A lone tyrosine lies among the aliphatic side chains and arginines that make up much of this largely helical binding site. The site belongs to a DUF2059 domain-containing protein from Gammaproteobacteria, and the starting design against it was a 68-residue minibinder. All structures and changes in binding described here were computed, and none was measured in the lab.

Target sequence, possibly a single domain of the protein: MSPQHADQADDIQAGTLAEHLLSARQFDPFVDDCTTLVAAQVKRRGMTMRTALSVVQKVKPNILERTVREQMPDFIRELEPLYAAYGQADPAGFAAYLGERDAQVADAVLHVADRRAERIHSRTIRSAYQRVRGRAQREVVSVVPELAAIIQRHLRLSQTAEQGATSA

Starting binder: EEEEEEEEEALERNRRKYKELKRSLRSLLKAGAMDFFSIWVHLQALLDLQEEGGIDDDDDDDEDEDED

A model of the two together, with the target as the first chain:
């Protein structure tokens, strides 16, 4: 029988980021944190962008949260190779690992965004996307430290909950 | 019949929202003061409206249905 020490208990089946972050326990609070991050980025641009955000939200209440929720599975899927390469060791190092690969993380965000933009039928609107897309990587890279911290926090919370509530 | 009229009214409301957001997006582009996340948020709302209906495949220039 397996030893009772933590080394084999920590060797849970080859898990994925999706199994941790898209779980019933973690998904809603993870989406909330990511939505807050996106809203903060828009609000930092000043009153013109705050006003524009208000117009969008008046037309589509909760659109930020809904779109983050809808796109998150695809984004997490893009990160799975990085998680696999990290080796699923101590989750406390994963934010630093992602930070060292910030361009790759930003590309994952932009790959998801690019695929969604292809679904837009209006050529005018797709052109608007292309106008901002050319410099989007630097902007998204600057957010990666905060995004990685969110990912790590929820990964740690998920693993703590799986090991039971013995310390609750 | 009554259900068809209500559906058409819902589609017209959806189309008006779409035009409103397209104007907001154009205003941001004209001002030149835009960033990826702000444009991304507009695009998500527009895509959501597109998927709700009333926005056709050939609706690239959805400024007016009737220019008169």
């Amino acid at each position: 029988m397996s030893p009772q020490h933590a080394d084999q208990a920590d060797d849970i089946q080859a898990g994925t980021l999706a199994e941790h972050l898209l779980s019933a326990r973690q998904f809603d609070p993870f989406v909330d944190d990511c939505t807050t991050l996106v809203a903060a980025q828009v609000k930092r641009r000043g009153m013109t962008m705050r006003t524009a955000l208000s117009v969008v939200q008046k037309v589509k209440p909760n659109i930020l949260e809904r779109t983050v929720r809808e796109q998150m599975p695809d984004f997490i899927r893009e990160l799975e190779p990085l998680y696999a390469a990290y080796g699923q060791a101590d989750p406390a190092g994963f934010a630093a690992y992602l930070g060292e690969r910030d361009a790759q993380v930003a590309d994952a965000v932009l790959h998801v965004a690019d695929r969604r933009a292809e679904r837009i039928h209006s050529r005018t609107i797709r052109s608007a996307y292309q106008r901002v897309r050319g410099r989007a990587q630097r902007e998204v890279v600057s957010v990666v430290p905060e995004l990685a911290a969110i990912i790590q926090r929820h990964l740690r919370l998920s693993q703590t909950a799986e090991q039971g509530a013995t310390s609750a | 019949e009554e259900e068809e009229e209500e559906e058409e009214e819902a589609l017209e409301r959806n189309r008006r929202k779409y035009k409103e957001l397209k104007r907001s997006l154009r205003s941001l582009l004209k001002a030149g003061a835009m960033d990826f996340f702000s444009i991304w948020v507009h695009l998500q709302a527009l895509l959501d409206l597109q998927e709700e209906g009333g926005i056709d495949d050939d609706d690239d220039d959805d400024e007016d249905e009737d220019e008169d």

The binder's second helix supplied most of the starting interface. Its Phe36 and Leu43 met that tyrosine, target Tyr129, while its acidic far end faced target Lys60, Arg66 and Arg119. The first helix lay alongside, reaching target Ala52, Val59 and Ile125. Each round mutated the working design, meaning the best binder up to that point.

## Round 1: L25Q+L43I

Calculations indicated that L25Q+L43I was neutral toward complex formation. In the first helix, Gln25 kept the leucine's contact with target Ile125 but lost Ala128. In the second, Ile43 still met target Ile120 and Tyr129 and added Arg116 and Ala117. The redistributed packing brought no net benefit, and the starting binder remained the working design.

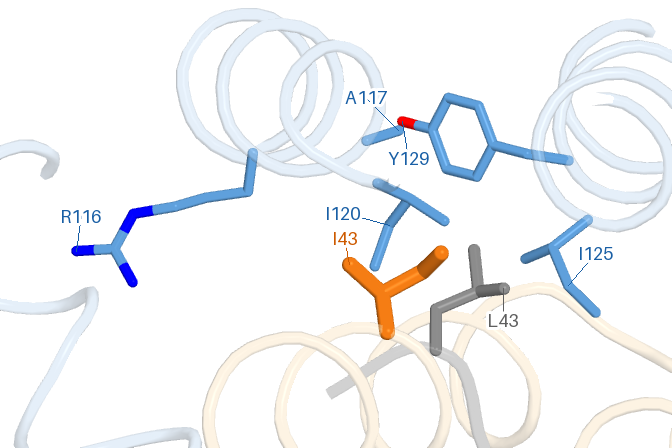
L43I is shown with the old side chain in gray, the new one in orange, and target Arg116, Ala117, Ile120 and Tyr129 in blue. Only one of the repeated predictions is pictured each time, with dashes for its possible hydrogen bonds; a bond that most other predictions lack is treated as absent in the text.

## Round 2: K17Q+D60E

With K17Q+D60E, the binder was predicted to bind just as strongly. Gln17 in the first helix rested against target Val59 as the lysine had, suggesting that this contact did not need a charge. Binder position 60, in the third helix, made no lasting contact with either acid in place. Neither mutation was kept.

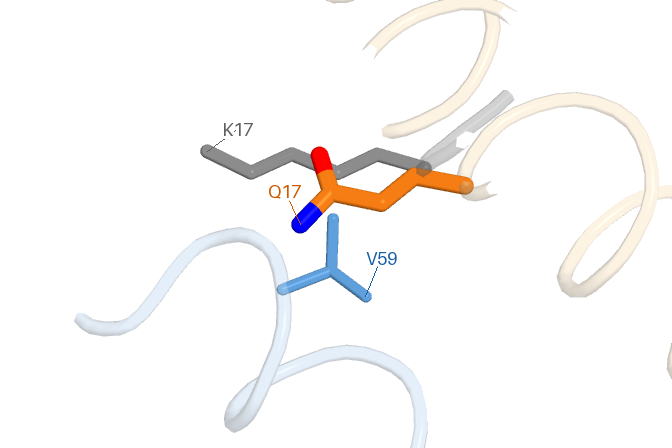
K17Q is shown beside target Val59.

## Round 3: D48S+E51Y

For the D48S+E51Y variant, the computed strength of binding persisted. Late in the second helix, Ser48 replaced salt bridges to target Lys60 and Arg66 with a hydrogen bond to Lys60. Tyr51 exchanged a salt bridge to target Arg119 for packing and a hydrogen bond to its backbone. Binder Glu52 switched from target Lys60 to Arg66, so this polar network seemed able to rearrange. The working design stood.

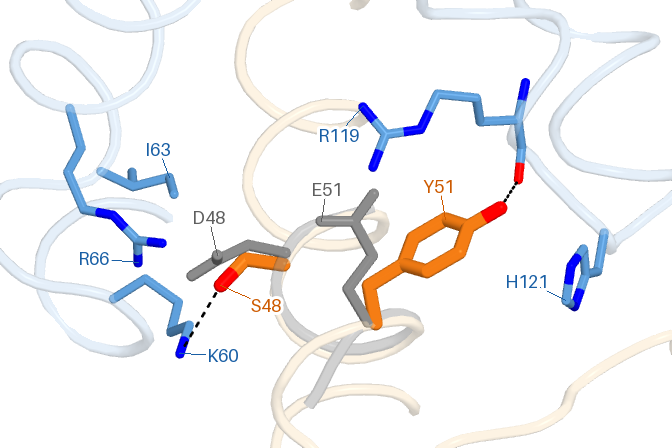
D48S+E51Y is shown with target Lys60, Ile63, Arg66 and Arg119.

## Round 4: D48Q

D48Q was calculated to neither favor nor disfavor the complex. Gln48 stayed against target Ile63 and hydrogen-bonded to Arg66, giving up the aspartate's salt bridges. A neutral polar group apparently served as well as an acid, perhaps because ion pairs must repay the cost of shedding water. The mutation was not retained.

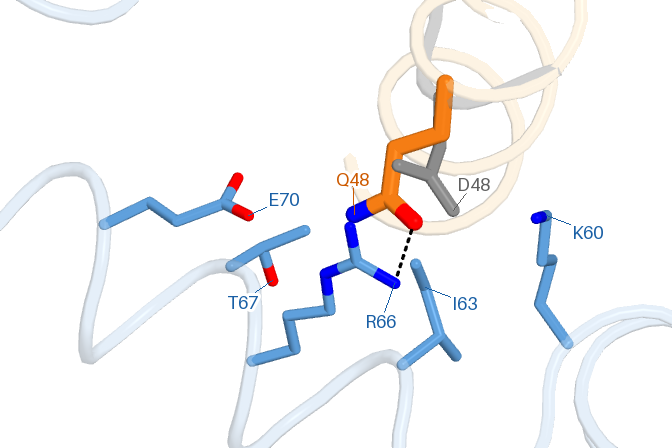
D48Q is shown near target Lys60, Ile63 and Arg66.

## Round 5: L28R

Carrying L28R, the binder was predicted to bind more strongly. Leu28 in the first helix had touched target Met49 and Ala52, whereas arginine kept only Ala52. Elsewhere, binder Arg26 reached target Thr124, binder Asp35 met target Met49, and binder Phe36 traded target Tyr129 for Val109, while some other packing was lost. The arginine's own contacts did not explain the gain, which may have come from a small shift in how the binder sat. L28R entered the working design.

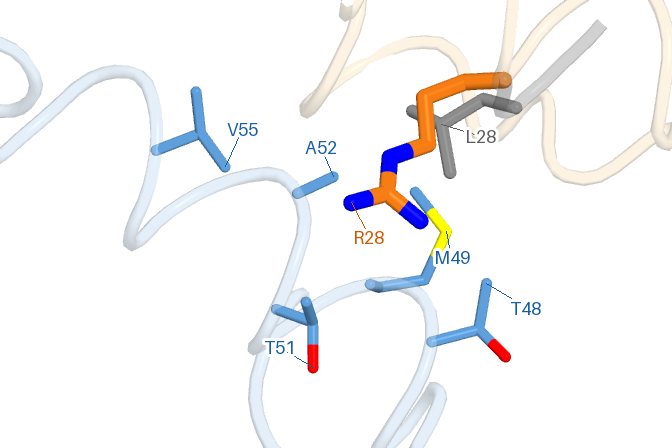
L28R is shown with target Thr48, Met49, Thr51 and Ala52.

## Round 6: F37R

For the F37R variant, modelled binding strength shrank sharply. Phe37, near the start of the second helix, had lain against target Val38, Gln41 and Val143. Arginine hydrogen-bonded to target Gln41 and formed a salt bridge with Glu139, but left the valines for Met49 and the like-charged Arg45. The polar gains probably could not offset that repulsion and the uncovered nonpolar patch. Phe37 stayed.

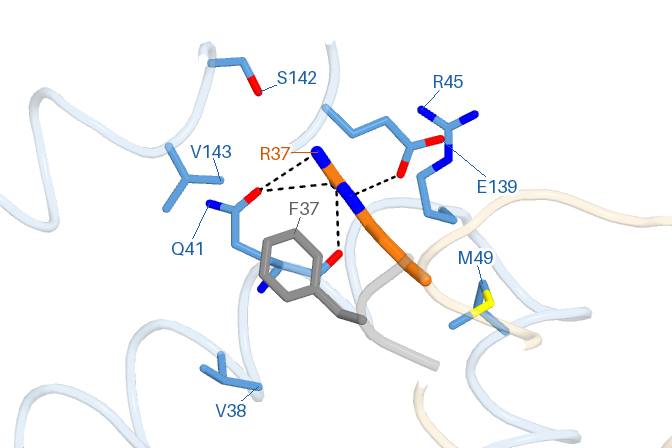
F37R is shown among target Val38, Gln41, Arg45, Glu139 and Val143.

## Round 7: Q44Y+Q50L

Calculations indicated that Q44Y+Q50L strongly disfavored complex formation. Midway along the second helix, Tyr44 reached target Arg66 and Arg116 but lost the glutamine's hydrogen bond to target Gln71. Binder Gln50 had hydrogen-bonded to the backbone of target Arg119 and His121, which leucine cannot do, and Leu50 held no stable contact. Lost hydrogen bonding was a plausible cause, though the two mutations were not separated. Both were discarded.

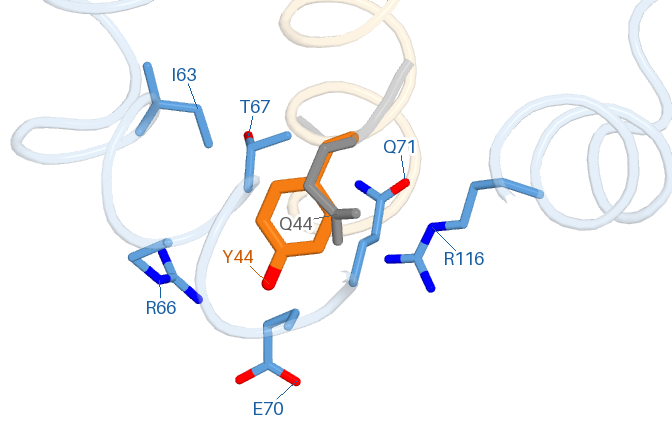
Q44Y is shown with target Arg66, Thr67, Glu70, Gln71 and Arg116.

## Round 8: D48E

With D48E, the binder was expected to hold the target just as strongly. In the working design, Asp48 paired with target Arg66, and the longer glutamate bridged to target Lys60 as well. As in the earlier substitutions here, changing the salt bridges seemed to matter little. Asp48 was retained.

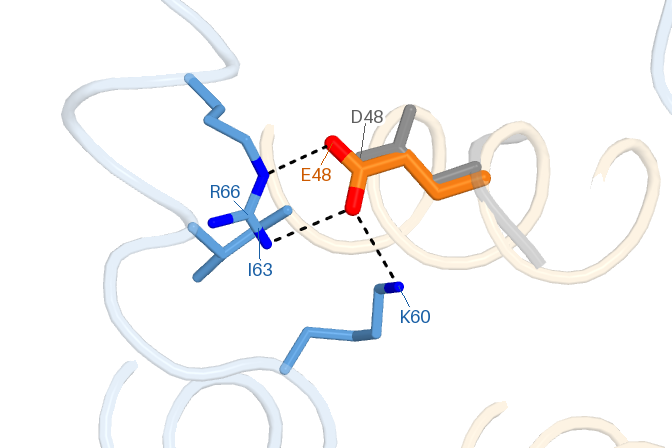
D48E is shown beside target Lys60, Ile63 and Arg66.

## Round 9: L25K+D57T

For L25K+D57T, the predicted strength of binding fell steeply. Lys25 still touched target Ile125, and Thr57, in the loop after the second helix, still touched target His121, although binder His42 lost target Ala52. These modest changes did not account for so large a drop. Since glutamine had been tolerated at binder position 25, a charge against nonpolar surface was one possible cause, but D57T could not be excluded. The pair was dropped.

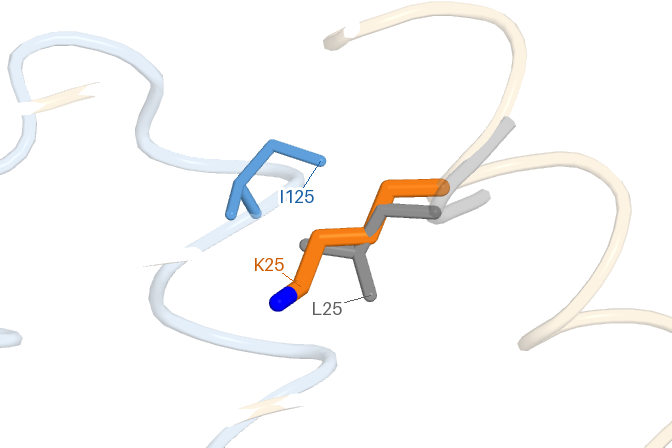
L25K is shown next to target Ile125.

## Round 10: A33G+F36S

A33G+F36S was calculated to disfavor the complex. At the start of the second helix, Phe36 had nestled among target Val109, Leu110, Ala113, Ala136 and Val140. Serine kept only Ala136 of these, along with a hydrogen bond to target Glu139. Binder position 33, in the preceding loop, merely grazed the target before and after. The emptied hydrophobic pocket was the likelier cause, although glycine may also have loosened the loop. Neither mutation was carried forward.

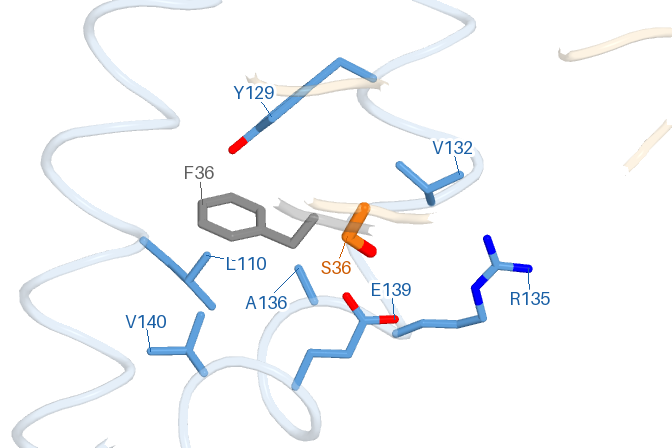
F36S is shown with target Leu110, Ala136, Glu139 and Val140.

## Round 11: R28L+W40Q

Mutated by R28L+W40Q, the binder was predicted to bind about as strongly as before. Leu28 regained target Met49. In the second helix, Gln40 preserved the tryptophan's hydrogen bond to target Gln71 but lost its packing against target Val38, Thr67 and Val68. Undoing a helpful mutation while removing a large ring had no evident cost, which suggested that binder Trp40 contributed less than its size implied. The working design was unchanged.

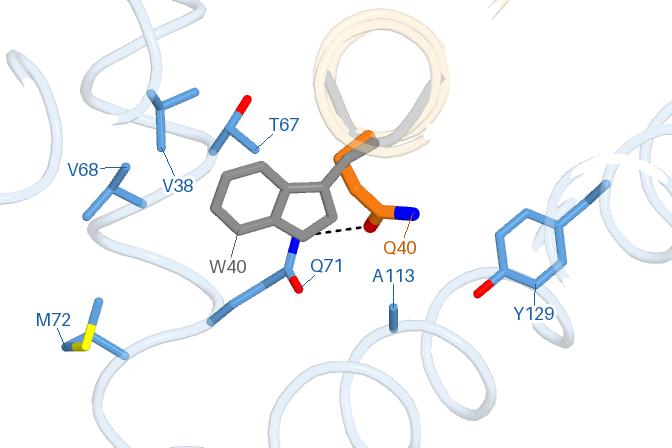
W40Q is shown among target Val38, Thr67, Val68 and Gln71.

## Round 12: F37I+L43F

For the F37I+L43F variant, computed binding strength held steady. Ile37 kept target Val38 and Gln41 and exchanged Val143 for Val42 and Met49. Phe43 met target Ala117, Ile120 and Tyr129, just as leucine had. Set beside F37R, this suggested that binder position 37 needed nonpolar character more than an aromatic ring. The pair was not adopted.

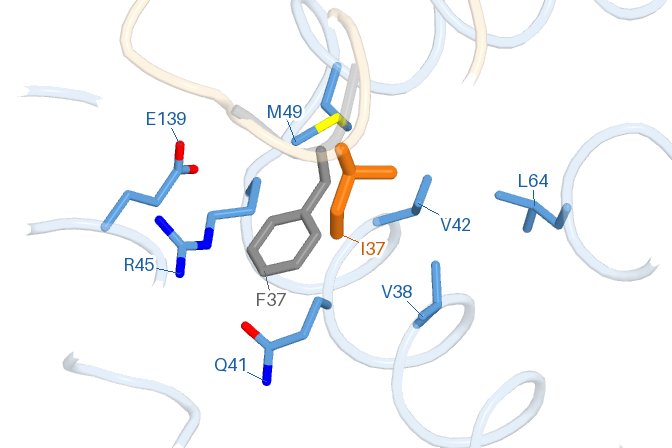
F37I is shown with target Val38, Gln41, Val42 and Met49.

## Round 13: Q50F+E52I

Calculations indicated that Q50F+E52I heavily disfavored complex formation. Phe50 leaned on target His121 but could not replace the glutamine's hydrogen bonds to the target backbone. Ile52, at the end of the second helix, lost the salt bridge to target Lys60 and found no lasting partner. Both variants lacking Gln50 had now fared badly, pointing to its amide, though each included another mutation. The working design stood.

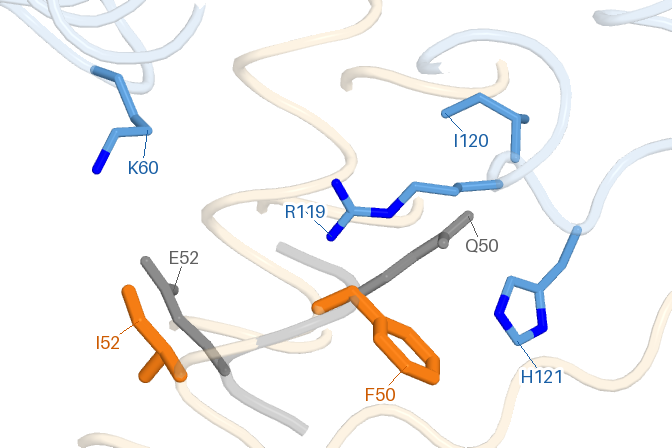
Q50F+E52I is shown with target Lys60, Arg119, Ile120 and His121.

## Round 14: L29A+H42Y

With L29A+H42Y, the binder was predicted to bind more strongly. Tyr42 in the second helix kept the histidine's contacts with target Ala52 and Val56 and added a hydrogen bond to the Ala52 backbone. In the first helix, the smaller Ala29 still reached target Ala128. A longer aromatic side chain tipped with a hydroxyl plausibly suited this nonpolar patch and its available backbone, but its effect was not isolated. Both mutations joined the working design.

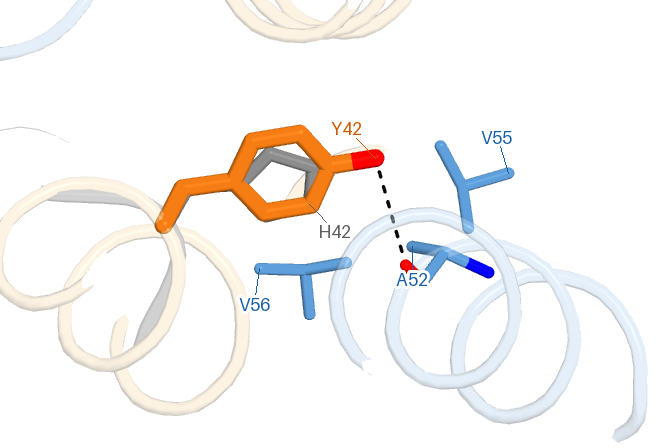
H42Y is shown beside target Ala52, Val55 and Val56.

## Round 15: I39A+W40M

For the I39A+W40M variant, modelled binding strength grew. Trp40 had faced target Val38, Thr67, Val68, Gln71 and Met72. Met40 instead met target Val109 and Ala113, forgoing the hydrogen bond to Gln71. Its neighbor Ala39 kept target Val132 and released Tyr129, while the first helix shifted its contacts toward target Thr124, Ala128 and Arg131. Less bulk and a flexible nonpolar chain may together have let the helices settle better. Both mutations were carried forward.

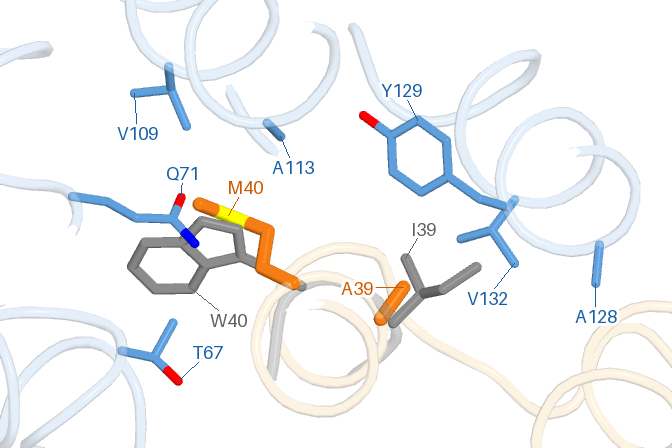
I39A+W40M is shown with target Gln71, Val109, Ala113, Tyr129 and Val132.

## Round 16: V41A

V41A was computed to be neutral toward complex formation. Val41 in the second helix had touched target Leu53, Val56, Ile63, Leu64 and Thr67, and alanine retained only Ile63. The contacts did not explain why this loss was tolerated, a reminder that touching a broad surface need not mean contributing much. Val41 remained.

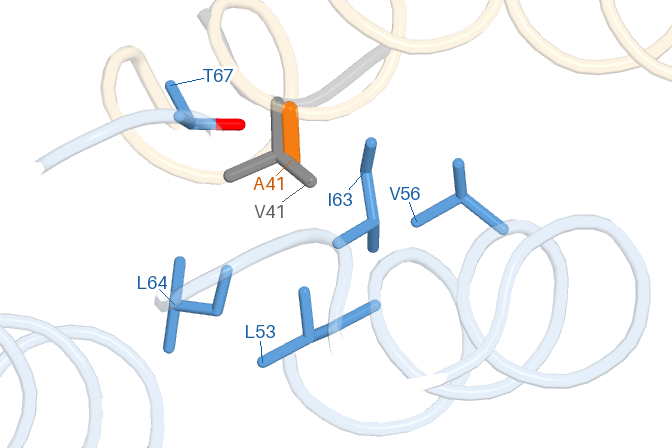
V41A is shown among target Leu53, Val56, Ile63, Leu64 and Thr67.

## Round 17: L43M+E67L

Carrying L43M+E67L, the binder was expected to bind just as strongly. Met43 kept target Ala117 and Tyr129 and added Ile120 and Ile125, while binder position 67 in the third helix had no consistent partner either way. Like isoleucine and phenylalanine before it, methionine appeared interchangeable with binder Leu43. Neither mutation was kept.

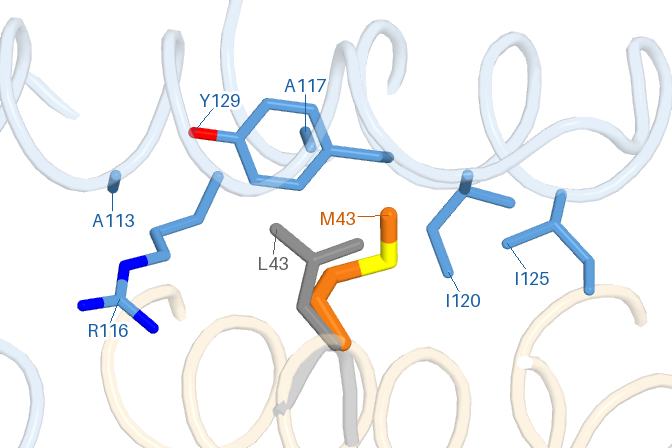
L43M is shown with target Ala117, Ile120, Ile125 and Tyr129.

## Round 18: S38L

For S38L, the predicted strength of binding persisted. Ser38 in the second helix had only brushed the target, whereas leucine settled against target Met49, Ala52 and Leu53. However, binder Met34 lost target Ala52 and binder Val41 lost target Leu53, so the leucine may simply have taken over surface already covered. Ser38 stayed.

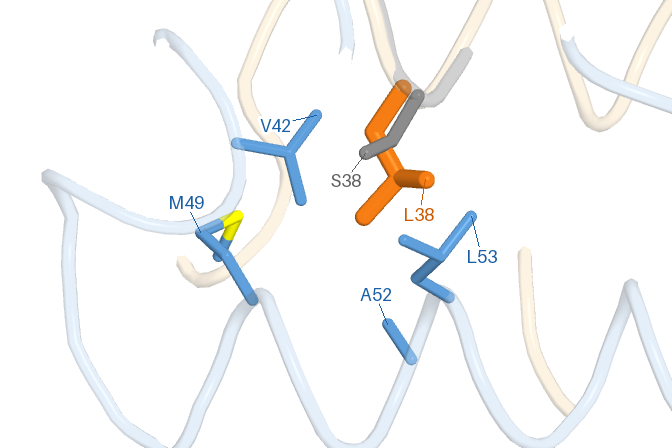
S38L is shown near target Val42, Met49, Ala52 and Leu53.

## Round 19: R28M+A45F

Calculations indicated that R28M+A45F strongly disfavored the complex. Arg28 by now hydrogen-bonded to the backbone of target Thr48, and methionine lost that bond while lying against target Met49 and Ala52. In the second helix, Phe45 added target Val56 and Val59 to the alanine's contacts with Lys60 and Ile63, and binder Leu21 lost target Val59. Crowding by the ring was plausible, especially as Arg28 had been removed without net harm in round 11, but neither mutation was tested alone. Both were rejected.

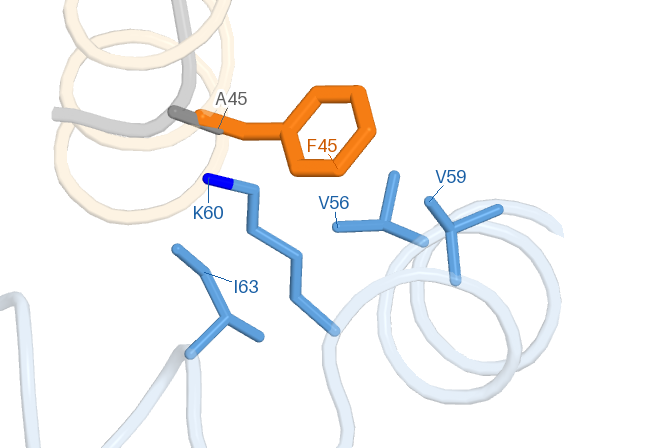
A45F is shown with target Val56, Val59, Lys60 and Ile63.

## The final design

The best design overall was the one from round 15, carrying L28R+L29A+I39A+W40M+H42Y. It was predicted to bind far better than the starting binder, and its interface was modelled with confidence.

Final binder: EEEEEEEEEALERNRRKYKELKRSLRSRAKAGAMDFFSAMVYLQALLDLQEEGGIDDDDDDDEDEDED

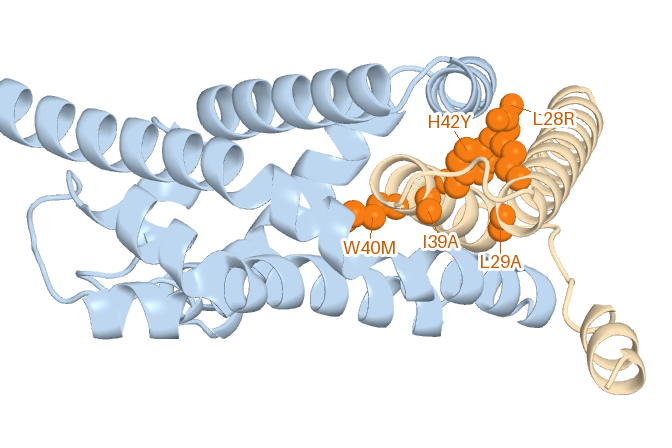
The whole final complex is shown with the target in pale blue, the binder in pale orange, and the side chains that differ from the start as orange spheres.

## What this target wants

The predictions favored a second helix with nonpolar anchors at one end and polar contacts at the other. At binder position 36 they favored a large hydrophobic side chain, for the pocket around target Leu110, Ala113, Ala136 and Val140. Position 37 suited phenylalanine or isoleucine against target Val38, and position 43 accepted several hydrophobic shapes beside target Tyr129. Farther along, binder Gln50 appeared worth preserving for its bonds to the backbone of target Arg119 and His121. So, less certainly, did binder Gln44 facing target Gln71 and binder Glu52 facing target Lys60.

The predicted gains came with arginine at binder position 28, tyrosine at 42 together with alanine at 29, and methionine at 40 together with alanine at 39. Only the arginine was shown to help on its own. Like Gln50, binder Arg28 and Tyr42 ended up hydrogen-bonded to the target backbone, whereas an extra salt bridge at position 48 or extra packing at 38 brought no computed benefit.

The predictions argued most directly against arginine at binder position 37, near target Arg45. On the evidence of paired mutations, they also disfavored serine at 36, a hydrophobic residue at 50, lysine at 25 and a bulky ring in place of Ala45.